The target is DNA polymerase III subunit beta from Chromatiaceae, or possibly one domain of it, with the sequence: MNVDEDNLLGRMVEVIVREVDPDAVILFGSRARGEAGPDSDVDLLVIDKGDFSMQRSRRLVAGWLYRKLAGFGVAKDLVLYSKDEVSRFAGSPNHLVARALREGRWLYERGA

The starting design is a minibinder of 75 residues: QNPVEAFEGAAGYPEFLRLQFKRAMVATTIEQVRALQRNVEAVLRRTDDADVRAEAESLLEVLAEDLAELEREAQ

Backbone model:
């Protein structure tokens, strides 16, 4: 276990929760599988509590989060889906969302 | 030359799609989104792997959304 990585992930989650108020934040990909190298991205699925629309653009929310996370000194990939989209894709067992829900490390969950 | 060629094979296409997804999250121009669409469509032309295709198709949905937003902003 890497204590510095856990502290980093925790601080990133605090920012995401403050800025977006999501339903969940899930670490997936090589870091969640324990297969990460030193230059591996931090892959995060952020499950939004609402829907994306003209009034809440997925692209603009992602850009905002990337800006707020820029100072953490780690390459990161953010995947933003709404709760309804996650429900739709969770039924496709090999889709990225379904794999993250099943195999990912849940860093934050609303009401947990 | 389409950049997907550097990722040929079913094992490489998920990595390529993740790169396109990252770029989709920060795209700011119609040209960028259309280039990403072409890259993802190239994956669909190169493989019958159901998992890879499902991932590509969900990304195309995100890109279509991005394109529609950027086109509205340009009006």
């Amino acid at each position: 276990m890497n204590v510095d990585e856990d502290n980093l992930l925790g601080r990133m989650v605090e920012v995401i929760v403050r800025e977006v108020d999501p339903d969940a934040v899930i670490l997936f990909g090589s870091r969640a599988r324990g297969e990460a190298g030193p230059d591996s991205d931090v892959d995060l699925l952020v499950i939004d509590k609402g829907d994306f629309s003209m009034q809440r653009s997925r692209r603009l929310v992602a850009g905002w989060l990337y800006r707020k996370l820029a100072g953490f000194g780690v390459a990161k990939d953010l995947v933003l889906y709404s709760k309804d989209e996650v429900s739709r894709f969770a039924g496709s067992p090999n889709h990225l969302v379904a794999r993250a829900l099943r195999e990912g490390r849940w860093l934050y969950e609303r009401g947990a | 030359q389409n950049p997907v060629e550097a990722f040929e094979g079913a094992a490489g296409y998920p990595e390529f799609l993740r790169l396109q997804f990252k770029r989709a999250m920060v795209a700011t121009t119609i040209e960028q989104v259309r280039a990403l669409q072409r890259n993802v469509e190239a994956v669909l032309r190169r493989t019958d792997d159901a998992d890879v295709r499902a991932e590509a198709e969900s990304l195309l949905e995100v890109l279509a959304e991005d394109l529609a937003e950027l086109e509205r902003e340009a009006q």

The binder meets the site with its first and third helices. On helix 1, F21, M25 and V26 cover a largely hydrophobic patch formed by target A62, Y66, V79 and Y81, while binder R18 and K22 pair with target D43 and D77 on the strands. Helix 3 runs from the target's N94 and H95 loop across a basic surface that includes target R88, R58 and R59. All structures and effects on binding described here come from a predictive model, and none is a laboratory measurement. Each mutant is compared with its parent, the best design at that point.

Changing K to D at position 22 makes the binder far less likely to bind, by the model. The parent's lysine forms a salt bridge with target D77, whereas the mutant cannot be placed reliably. Repulsion between facing carboxylates is the probable cause.

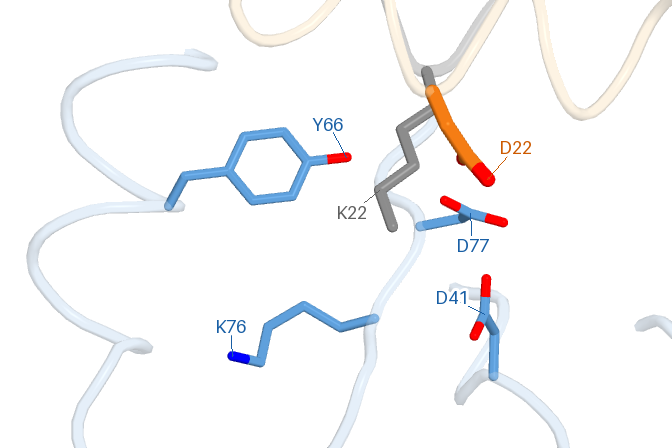
K to D at position 22, overlaid on the parent's pose near target D41, Y66, K76 and D77, with the old side chain gray, the new one orange and target residues blue. These views use one predicted model apiece and draw its polar contacts as dashes; the text follows the consensus of the predictions, so the two can differ.

A mutant with L to E at position 70, on helix 3, ranks far lower. Leucine rests against target R59, and with glutamate the binding mode becomes uncertain. Although an acid could pair with arginine, this position seems to need nonpolar contact with it.

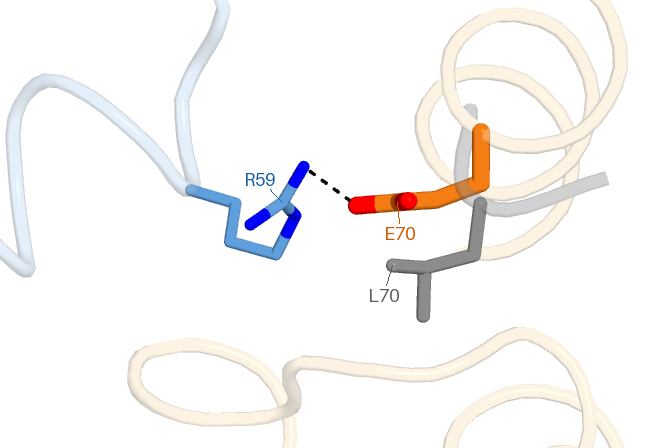
L to E at position 70, beside target R59.

Combining L to G at position 70 with R to K at position 72 makes the modelled interface deteriorate sharply. The original side chains touch target R59 and M54, respectively, and the mutant has no dependable placement. Glycine removes a side chain and tends to loosen helices, but its effect cannot be separated from the lysine's.

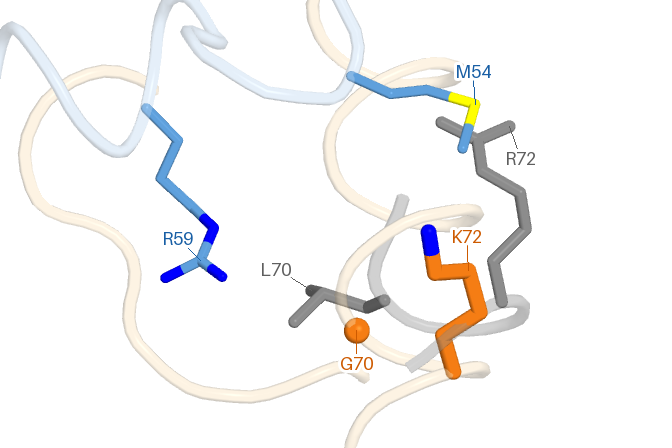
L to G at position 70 and R to K at position 72, with target M54 and R59.

With R to D at position 18, the design ranks higher and becomes the parent. The position trades a salt bridge to target D43 for one to target R99, staying against target L96. The binder shifts: its K22 now reaches target D43 and V79, and its P14 meets target N94, while binder D51 and E55 lose contacts with target N94 and L96. The gain may belong to this whole rearrangement.

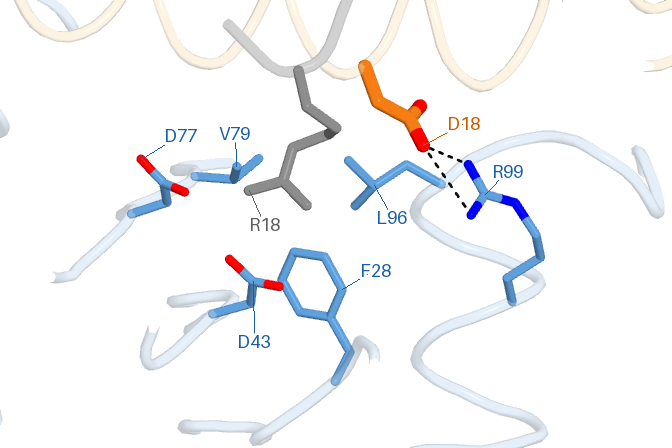
R to D at position 18, among target D43, D77, L96 and R99.

The pairing of D to W at position 18 with D to E at position 51 ranks lower. Tryptophan lies against target F28, V79 and L96, but the bridge to target R99 goes, as does the contact of binder P14 with target N94. Either acid at 51 only grazes the target's loop. The lost charge pair may outweigh the added hydrophobic contact, although neither substitution is tested alone.

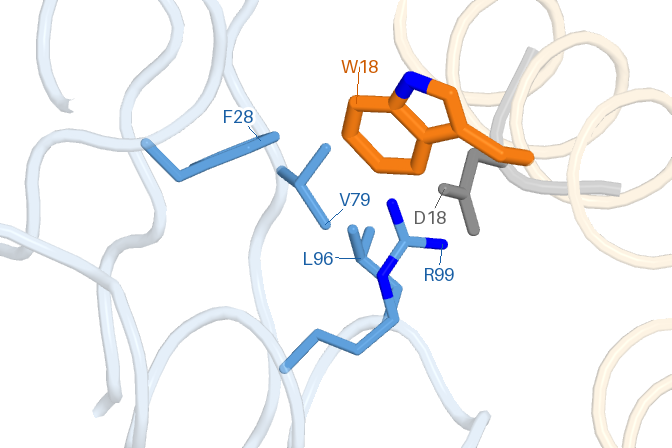
D to W at position 18, with target F28, V79, L96 and R99.

Substituting D to A at position 51 leaves the binder much less likely to bind, by the model. This helix 3 aspartate only brushes target S92 and P93, yet without it the model settles on no clear arrangement. Such slight contacts do not explain the loss.

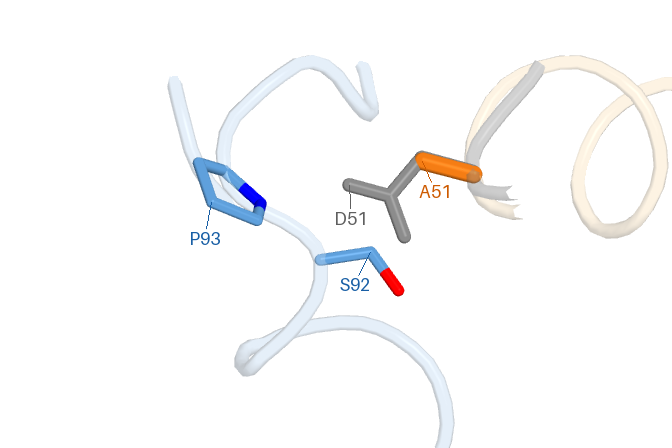
D to A at position 51, overlaid on the parent's pose beside target S92 and P93.

The modelled interface deteriorates greatly with E to R at position 73, near the end of helix 3. Glutamate forms a salt bridge with target R59, and the mutant's placement is unreliable, plausibly because the arginines repel each other.

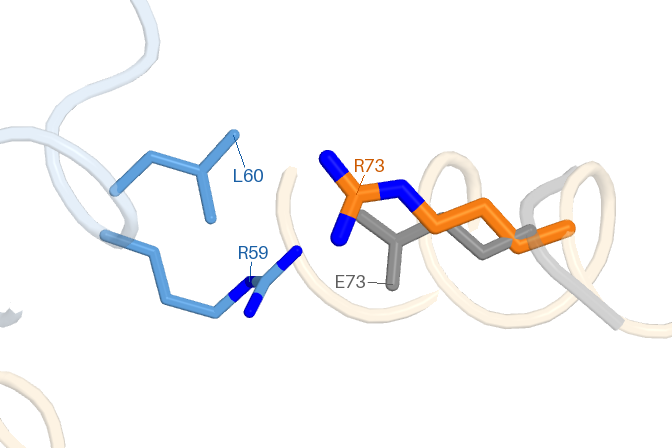
E to R at position 73, overlaid on the parent's pose near target R59 and L60.

A change of L to Y at position 70 ranks far below the parent. In place of leucine's contact with target R59, there is no trustworthy pose to inspect. A bulky ring with a polar tip may fit this spot poorly.

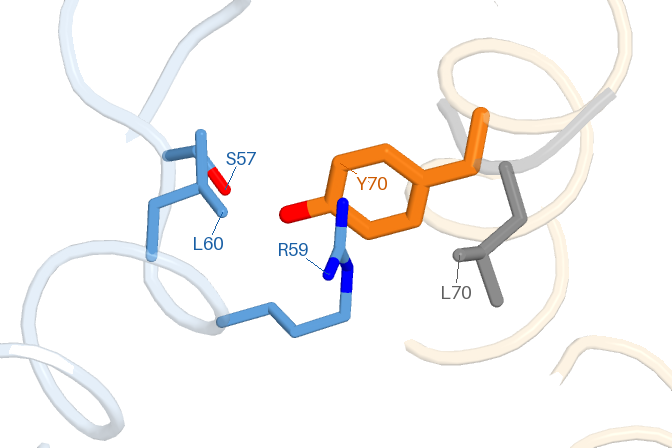
L to Y at position 70, overlaid on the parent's pose near target S57, R59 and L60.

On helix 1, Y to D at position 13 also ranks far lower. The tyrosine has no persistent contact with the target, so contacts cannot account for the mutant's uncertain placement. An effect on the binder's own fold is possible.

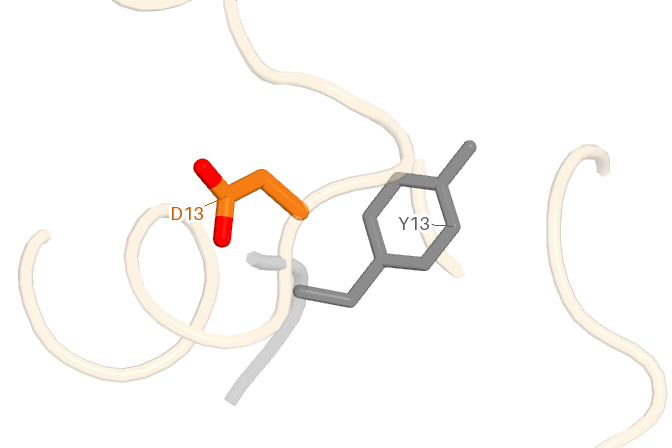
Y to D at position 13, overlaid on the parent's pose, with no target residue close enough to draw.

With L to F at position 70, the design is less likely to bind, by the model. Phenylalanine keeps the contact with target R59, though the distant binder P14 loses target N94. The penalty is milder than for tyrosine, suggesting that both nonpolar character and leucine's shape matter.

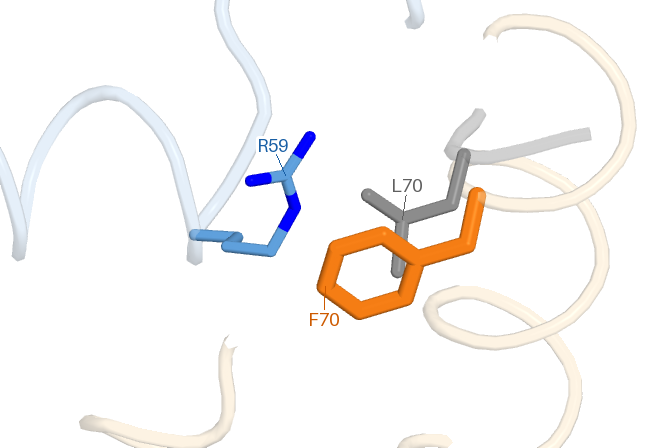
L to F at position 70, next to target R59.

The modelled interface improves greatly with P to S at position 14, and this mutant becomes the parent. Serine keeps proline's contact with target N94 and adds a hydrogen bond to its backbone, while binder K22 slips off target V79. The new bond may explain the gain, perhaps helped by removing a proline from helix 1.

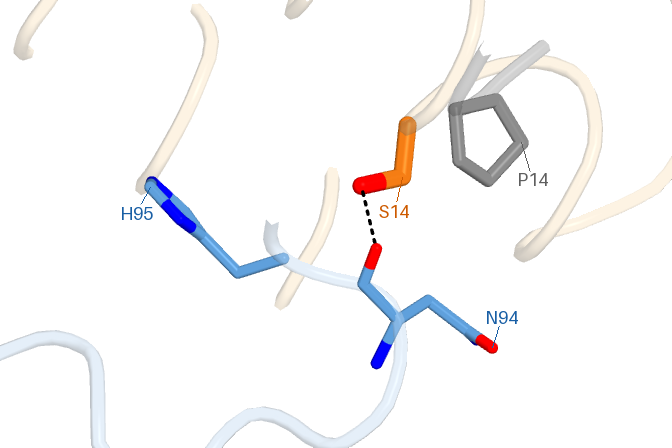
P to S at position 14, beside target N94 and H95.

Changing V to A at position 40 leaves the ranking essentially unchanged, and the parent stays. Neither residue at this helix 2 position makes lasting contact with the target.

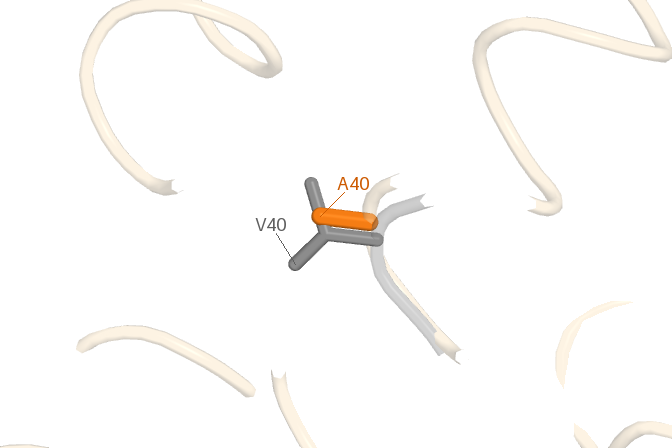
V to A at position 40, with no target residue near enough to show.

The mutant with A to E at position 54 ranks about level with the parent and is not kept. Alanine, on helix 3, scarcely reaches target F89, whereas glutamate lies against it and forms a salt bridge with target R88. Binder K22 also regains target V79. These added contacts bring no evident benefit, perhaps because desolvating and ordering a flexible acid offsets them.

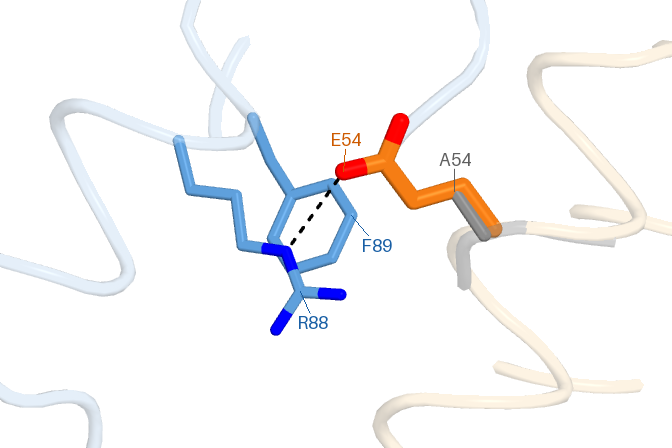
A to E at position 54, with target R88 and F89.

Repeated in the parent carrying S14, L to Y at position 70 again ranks far lower. The side chain leaves target R59 for target M54, hydrogen bonding to its backbone. Meanwhile, binder D18 and K22 lose their salt bridges to target R99 and D77, suggesting that accommodating the ring disturbs the seating of helix 1.

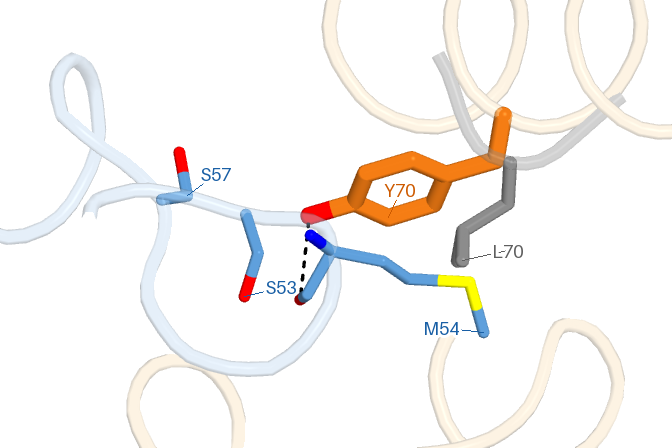
L to Y at position 70, with the parent overlaid on the mutant's pose near target S53, M54 and S57.

Together, F to M at position 21 and A to D at position 54 make the binder more likely to bind, by the model, and both are carried forward. Methionine retains contact with target R58, V79 and Y81 but gives up target L80, which binder M25 now touches. Aspartate pairs with target R88 and rests against target F89. A flexible methionine may fit the patch better, or the shorter acid may suit R88 better than glutamate does; neither effect is isolated.

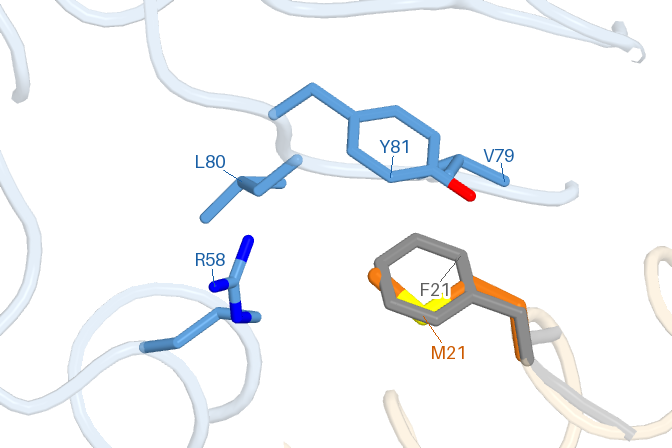
F to M at position 21, among target R58, V79, L80 and Y81.

With E to A at position 73, the modelled interface holds about steady, and the parent is retained. Alanine loses the salt bridge to target R59 and makes no stable contact instead. The bridge thus appears dispensable in this parent, and the earlier arginine penalty more likely reflects the added positive charge or bulk.

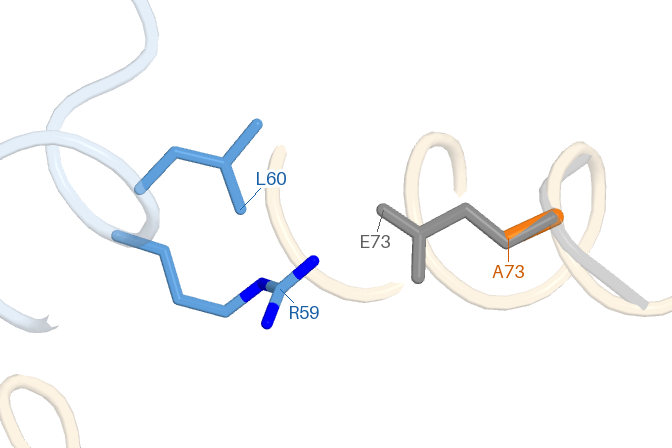
E to A at position 73, near target R59 and L60.

The best design overall carries S14, D18, M21 and D54, ranks far higher than the start and has a confidently predicted interface. Its sequence is: QNPVEAFEGAAGYSEFLDLQMKRAMVATTIEQVRALQRNVEAVLRRTDDADVRDEAESLLEVLAEDLAELEREAQ

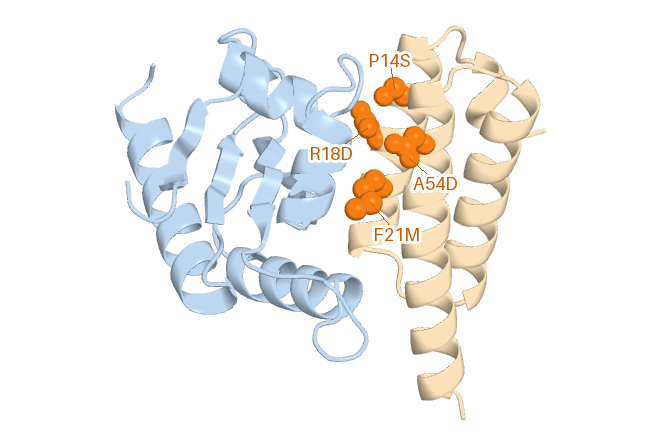
The whole final complex, with the target pale blue, the binder pale orange and side chains that differ from the start as orange spheres.

Against this target, the predictions favor a helix 1 with a small hydrogen-bonding residue at 14 for the backbone of target N94, an acid at 18 near target L96 and R99, and lysine at 22 to pair with target D43 and D77. Nonpolar side chains at binder positions 21, 25 and 26 cover the patch around target V79, Y81, A62 and Y66. On helix 3, they favor leucine at 70 against target R59, with binder D66 and E69 alongside, and aspartate at 54 facing target R88, at least together with methionine at 21. Binder Y13 and D51 are best retained, although their contacts do not show why. The predictions disfavor an acid at 22, arginine at 73, and glutamate or aromatic rings at 70, and probably glycine there too.